A nanobody against the Hahella ribonuclease P protein component

The starting design is a nanobody that sets all three CDR loops against the protein component of ribonuclease P from Hahella. Every structure here is computed, as is every judgment that an edit raises, lowers or preserves binding; nothing is measured.

Target sequence: MSTYEFPRSLRLLKPGDFRNVFEQAEYKAGHPALLLLARSNQCNCPRLGLVIAKRNVKLSTGRNRVKRIIRDRFRLQQHQLPPIDIVVIARRPLADIDNAELHQCMVKLLAKLSRQYESNPPDRSSSSTA

Starting design: QVQLVESGGGLVQAGGSLRLSCAASGLTDDIDYMAWFRRAPGKEREFVAAILLLMGFPNYADSVKGRFTISRDHAKNTVSLQMNSLRPEDTAVYYCAALEGIEFPRVFRLENYDYWGQGTRVTVSA

The two are predicted to dock like this:
Amino acid sequence: MSTYEFPRSLRLLKPGDFRNVFEQAEYKAGHPALLLLARSNQCNCPRLGLVIAKRNVKLSTGRNRVKRIIRDRFRLQQHQLPPIDIVVIARRPLADIDNAELHQCMVKLLAKLSRQYESNPPDRSSSSTA
Amino acid sequence: QVQLVESGGGLVQAGGSLRLSCAASGLTDDIDYMAWFRRAPGKEREFVAAILLLMGFPNYADSVKGRFTISRDHAKNTVSLQMNSLRPEDTAVYYCAALEGIEFPRVFRLENYDYWGQGTRVTVSA
């Protein structure tokens, strides 16, 4: 039975999980306010990590707002996402984007990652043809 | 205006240690990596180490891995390179550099770096 919860199993929690995506990214989707980096994972589910630095969103209430919206959008689309680890990185304009615009931005960026995955699947597909 | 000033170079015997520092001023929020490159006499600049400023993830050239440590002091906007177990082949001018752009593969190529220091000489005697 499908749920739309956001348990720990859908989260990048360890520095090594983040480092792997930063250093081994296979997919990228960009917007002036946000950058998404992604890499295929060994799980049957997408996972999310957020890097919302104070230098890019100065107020803690602003950081909490953008984190909530990003997590909500990911949670609602989780069953349409491929098994990728996604790191969402703030850029300076993010603090100025309203809620509706941020939701729409995330929809488009997640869809772009999904299309890239479908067009260029991970090395696992090459092992099936070997 | 971004300015990078290296310090800590000098003469040391093989097996010794040195700590290089890079004082950065005028850094923009667009700087994602800081790195050390070196140029031995008669050779081209080569990558030594880099650090992702956002997360603190270090990376090293194979020739220095385990002997050199790159680190950042957020409060002072400095990046340091601790060099241990120095060898004569480590003799070079060491340059601090800064890169705009988060894409990791770009850190290894000197032409991708936007800002450079003047260099500090390290000489390792046999």

Numbering is sequential along each chain, with no antibody scheme. The binder's Leu52, Leu54, Met55 and Phe57 in CDR2 and Ile102 in CDR3 gather around target Phe22. In CDR1, binder Asp29 and Asp32 form salt bridges with target Arg92 and Arg91, respectively, while Glu103 in CDR3 pairs with target Lys28. Each variant is made from the baseline, the best design so far.

The first edit is Asn59→Tyr in CDR2, where the asparagine hydrogen-bonds to target Glu23. This variant is predicted to bind the target worse, and it is set aside. Tyrosine keeps the hydrogen bond and also rests against Glu23, but binder Met55 loses contact with target Phe18. Making room for the ring may disturb the hydrophobic contacts nearby.

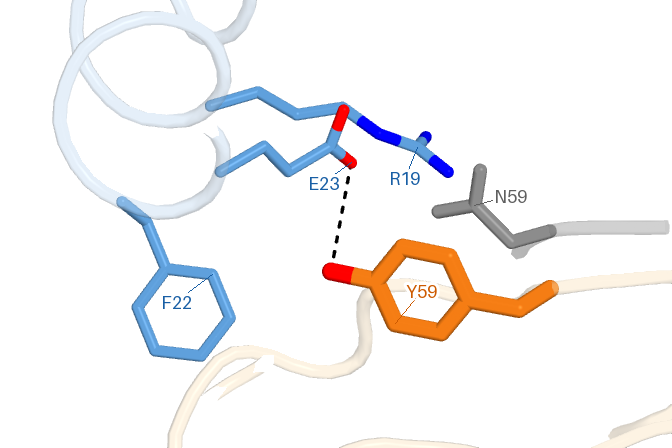
Asn59→Tyr is shown with target Arg19, Phe22 and Glu23, with the old side chain gray, the new one orange and target residues blue. Here and below, any dashes link polar atoms that lie close in one sampled model; some don't hold up in repeat predictions, and the text doesn't count them.

Asp29→Glu lengthens the CDR1 acid that lies against target Arg92 and pairs with its charge. In the prediction, the edit makes the nanobody bind no differently, so the baseline stands. Glutamate still touches Arg92 but forms no salt bridge, which suggests that this charge pair contributes little.

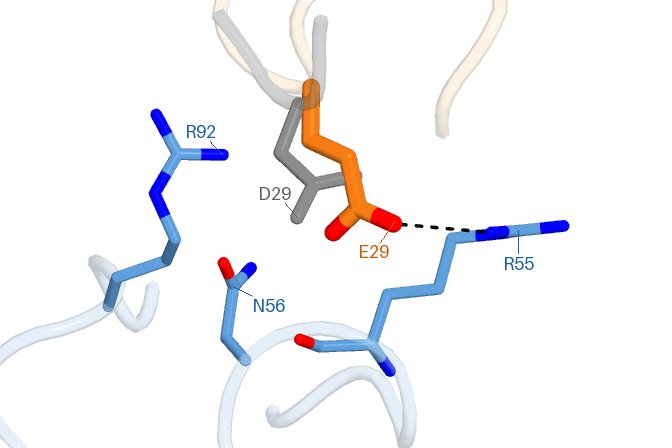
Asp29→Glu is shown with target Arg55, Asn56 and Arg92.

Pro58→Glu replaces a CDR2 proline whose backbone hydrogen-bonds to target Arg19. The takeaway is that predicted binding holds steady, and the edit is not kept. Glutamate makes the same hydrogen bond, as a main-chain contact can survive a very different side chain.

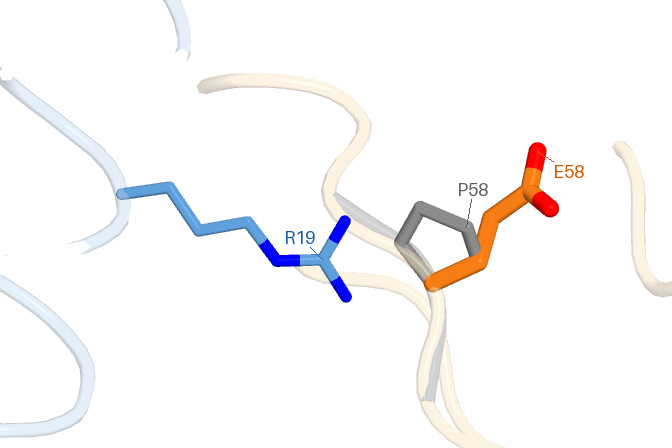
Pro58→Glu is shown with target Arg19.

Phe57→Gln puts a polar amide in place of the CDR2 ring that sits against target Phe18, Arg19 and Phe22. Once this edit is made, the binder is expected to grip far more loosely than the baseline, which stays. The variant cannot be placed reliably on the target. Glutamine is probably a poor substitute for a broad nonpolar ring among the aromatic residues of this helix.

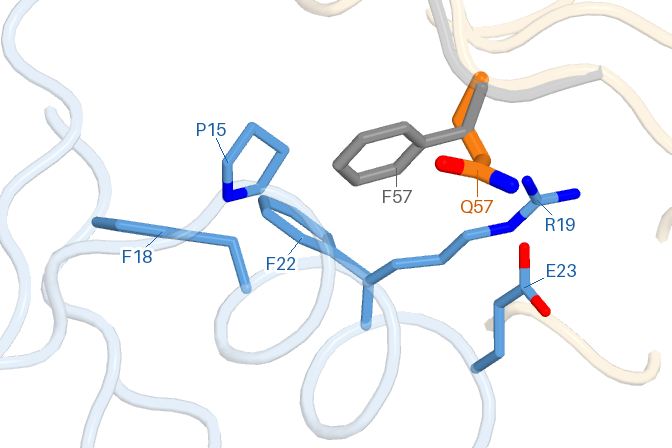
Phe57→Gln is laid onto the earlier design's pose, with target Pro15, Phe18, Arg19, Phe22 and Glu23.

Leu110→Ala trims a CDR3 residue that has no consistent contact with the target. Judged against the baseline, it confers improved predicted binding, and it is carried forward. Alanine makes no lasting contact either, so the contacts do not explain the gain. An indirect effect on the shape of the loop is possible.

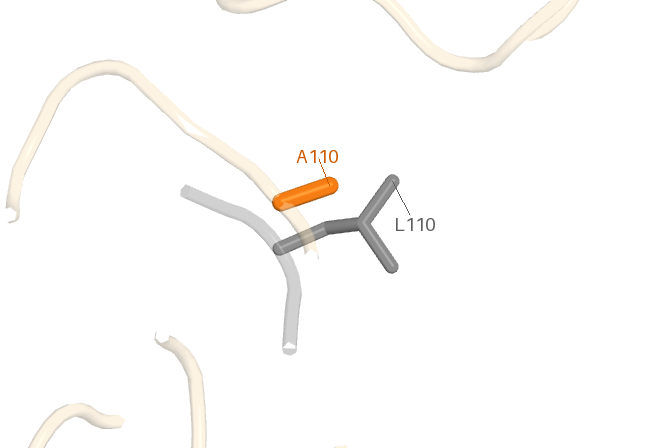
Leu110→Ala is shown with no target residue close enough to draw.

Asp29→Ser and Pro58→Ser come together. In the current baseline, binder Asp29 simply leans on target Arg92, and binder Pro58 makes its backbone bond to target Arg19. The pair is expected to improve binding, and both edits join the baseline. The serines reproduce the old contacts, leaving the cause of the gain unclear, and neither edit can take the credit alone.

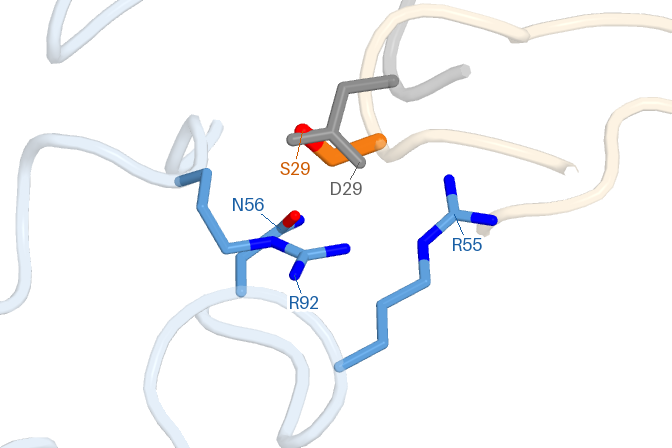
Asp29→Ser is shown with target Arg55, Asn56 and Arg92.

The next variant combines Phe57→Leu with Asn59→Glu, replacing the ring against target Phe18, Arg19 and Phe22 and the amide bonded to target Glu23. It is predicted to bind far worse and is dropped. No dependable binding arrangement emerges. Leucine may cover the helix less well than a ring, and glutamate may repel Glu23, but the two effects cannot be separated here.

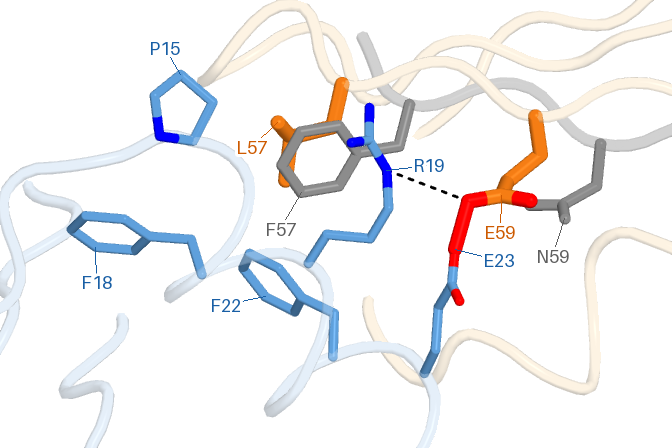
Phe57→Leu and Asn59→Glu are shown with target Pro15, Phe18, Arg19, Phe22 and Glu23.

Asp32→Tyr exchanges the CDR1 acid paired with target Arg91 for an aromatic residue. As modelled, the edit makes the nanobody bind better, and this becomes the baseline. Tyrosine lies against Leu35 on a target strand, while binder Asp30 takes up a salt bridge with Arg91. The likely benefit is that the binder covers more nonpolar surface and still offers the arginine a partner.

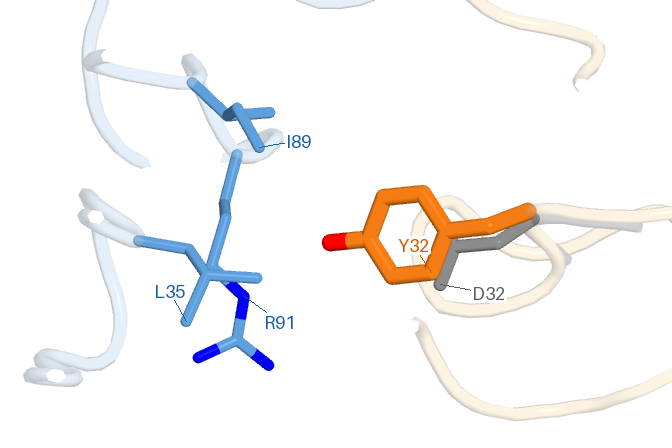
Asp32→Tyr is shown with target Leu35, Ile89 and Arg91.

Ser58→Asp adds a negative charge where the binder's backbone meets target Arg19. The upshot is that computed binding holds steady, and serine stays. Aspartate retains the backbone bond and adds a salt bridge to Arg19. The attraction may be offset by the cost of stripping water from both charges.

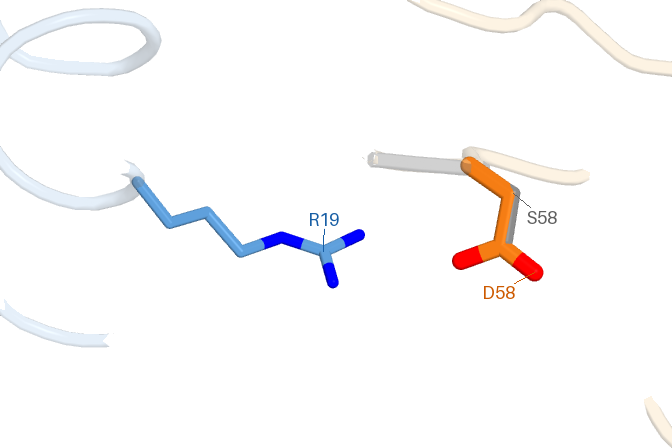
Ser58→Asp is shown with target Arg19.

Leu52→Ile changes the branching of a CDR2 side chain that touches target Phe22. With this edit made, the binder is predicted to hold the target far more loosely than the baseline does, so leucine remains. Isoleucine still reaches Phe22, but the binder shifts, and the salt bridges from binder Asp30 to target Arg91 and from binder Glu103 to target Lys28 are lost. Branching next to the backbone may alter how the whole nanobody seats.

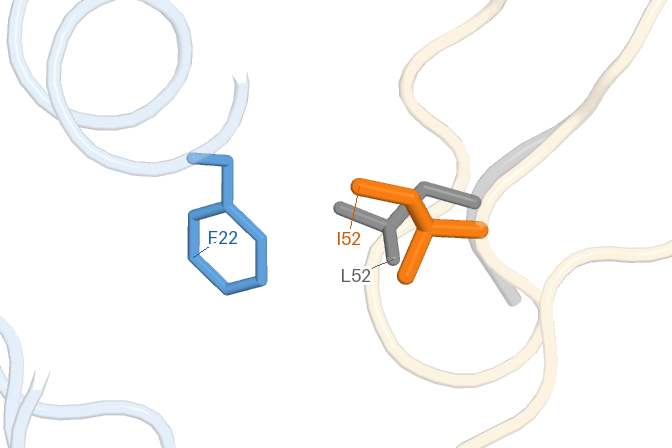
Leu52→Ile is shown with target Phe22.

Ser58→Gly removes the side chain from the binder residue whose backbone bonds to target Arg19. Relative to the baseline, it confers essentially no change in predicted binding and is not adopted. The backbone bond persists, although binder Phe57 loses touch with target Phe22. That particular contact seems dispensable while the ring keeps its other partners.

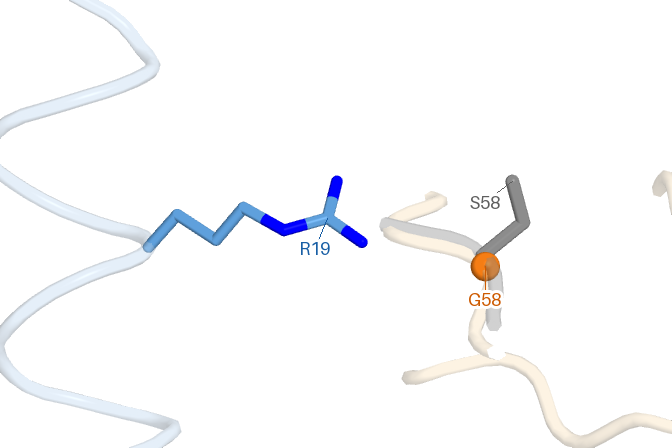
Ser58→Gly is shown with target Arg19.

Ser29→Asp restores the starting residue at a CDR1 position where serine only grazes target Arg55, Asn56 and Arg92. The edit is expected to leave binding about as it is, and the baseline keeps serine. Aspartate hydrogen-bonds to Asn56 and to the backbone of Arg92, and rests against that arginine. Since reverting costs nothing evident, the earlier paired gain may owe more to Pro58→Ser, though the baseline has changed in between.

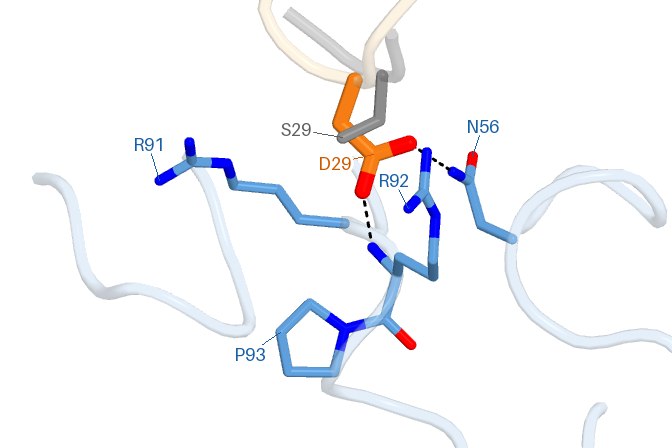
Ser29→Asp is shown with target Asn56, Arg91, Arg92 and Pro93.

Leu54→Ile is paired with Glu103→Thr. The binder's leucine nestles among target Phe22, Val51 and Ile89, and its glutamate forms a salt bridge with target Lys28. This variant is predicted to bind about as well, and neither edit is kept. Isoleucine holds the same hydrophobic partners, while threonine only brushes Lys28. Unless the edits offset each other, position 54 tolerates different branching and the salt bridge matters little.

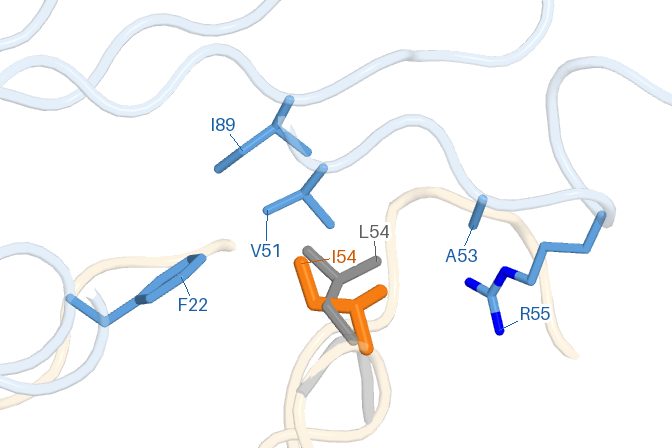
Leu54→Ile is shown with target Phe22, Val51, Ala53, Arg55 and Ile89.

Tyr33→Ile replaces a CDR1 ring in only glancing contact with target Phe22. By the computation, the edit makes the nanobody bind far worse, and it is discarded. The variant finds no convincing position on the target. So slight a contact hardly explains the loss; the tyrosine may instead brace the binder's loops around Phe22.

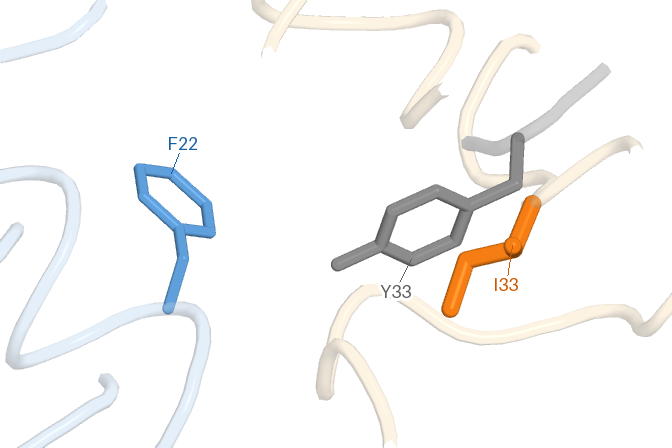
Tyr33→Ile is shown with target Phe22.

Phe57→Glu puts an acid in place of the binder ring that now touches target Pro15, Phe18, Arg19 and Phe22. Here the takeaway is that predicted binding deteriorates sharply, and phenylalanine stays. The modelled complex is too uncertain to read contacts from. Any attraction to Arg19 probably cannot repay losing the ring and placing a charge against a largely nonpolar patch.

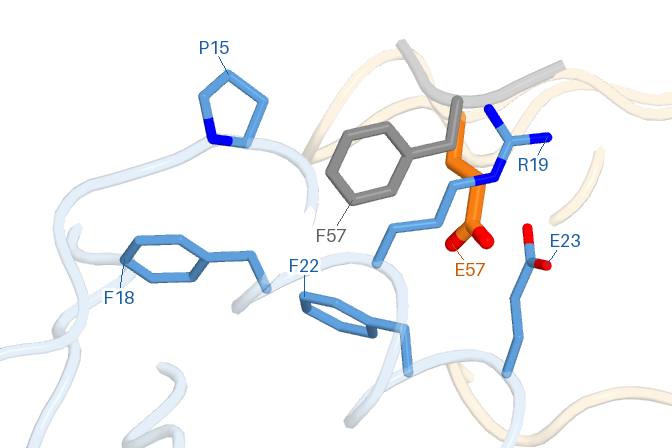
Phe57→Glu is laid onto the earlier design's pose, with target Pro15, Phe18, Arg19, Phe22 and Glu23.

Ser58→Ala takes the hydroxyl from the CDR2 residue linked by its backbone to target Arg19. After this edit, the binder is expected to grip about as tightly as the baseline, which is retained. The backbone bond is again intact. With aspartate, glycine and alanine all matching serine, the hydroxyl appears to have no special role.

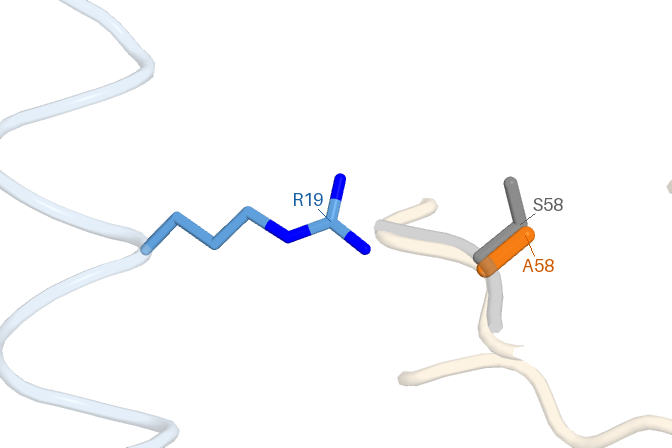
Ser58→Ala is shown with target Arg19.

Ile102→Phe and Phe104→Tyr enlarge two CDR3 residues. The isoleucine fits against target Phe22, Leu35 and Leu37, and the phenylalanine lies along target Glu23. Judged against the baseline, the pair confers greatly diminished predicted binding and is left behind. Binder Phe102 touches target Lys28, Leu35 and Leu37 but not Phe22, which also loses binder Phe57; binder Tyr104 stays on Glu23. Crowding at position 102 is a plausible cause, but neither edit is tested alone.

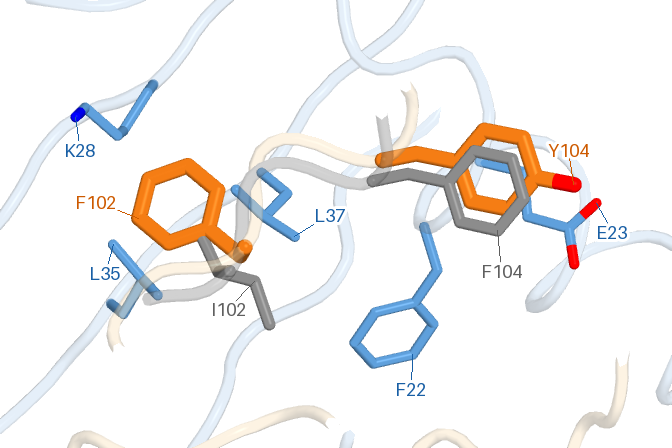
Ile102→Phe and Phe104→Tyr are shown with target Phe22, Glu23, Lys28, Leu35 and Leu37.

Leu52→Ser substitutes a small polar residue for the binder leucine against target Phe22. The edit is expected to weaken binding greatly, and the baseline is unchanged. Serine keeps no regular contact with the target, binder Phe57 comes away from target Pro15, and binder Arg72 ends up near the like-charged target Arg55. Together with the isoleucine variant, this suggests that the site needs both the nonpolar bulk and the shape of leucine.

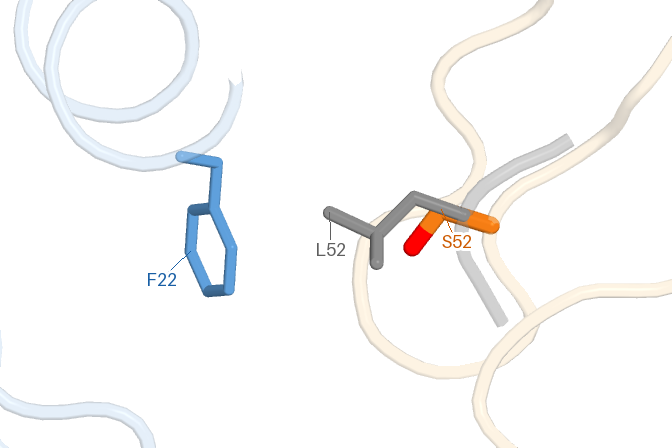
Leu52→Ser is shown with target Phe22.

The best design overall carries Asp29→Ser, Asp32→Tyr, Pro58→Ser and Leu110→Ala. It is predicted to bind far better than the starting design, and its interface is modelled with confidence.

Final design: QVQLVESGGGLVQAGGSLRLSCAASGLTSDIYYMAWFRRAPGKEREFVAAILLLMGFSNYADSVKGRFTISRDHAKNTVSLQMNSLRPEDTAVYYCAALEGIEFPRVFRAENYDYWGQGTRVTVSA

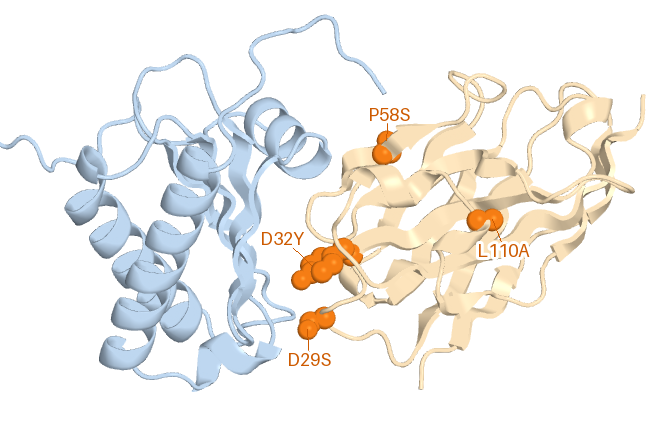
The whole final complex is shown with the target pale blue, the binder pale orange and the side chains that differ from the start as orange spheres.

For this target, the predictions favor a closely fitted hydrophobic cluster around its Phe22, spreading to Pro15 and Phe18 on the helix and to Leu35, Leu37, Val51 and Ile89 on the strands. On the binder, that means leucine at 52, phenylalanine at 57 and leucine or isoleucine at 54, alongside Met55 and Ile102, neither of which is varied alone. In CDR1 they favor tyrosine at 33, probably as support, and tyrosine at 32, with Asp30 available to pair with target Arg91. Asparagine at binder position 59 suits target Glu23, and alanine fares better than leucine at binder position 110 for reasons the contacts do not show.

Binder positions 29 and 58 are permissive, with 58 working through its backbone, and extra polar contacts there bring no evident predicted gain. The predictions argue against polar replacements at 52 or 57, isoleucine at 33 or 52, tyrosine at 59, and enlarging 102 and 104 together. Near target Phe22, being hydrophobic appears not to be enough: the side chain also has to have a shape that fits.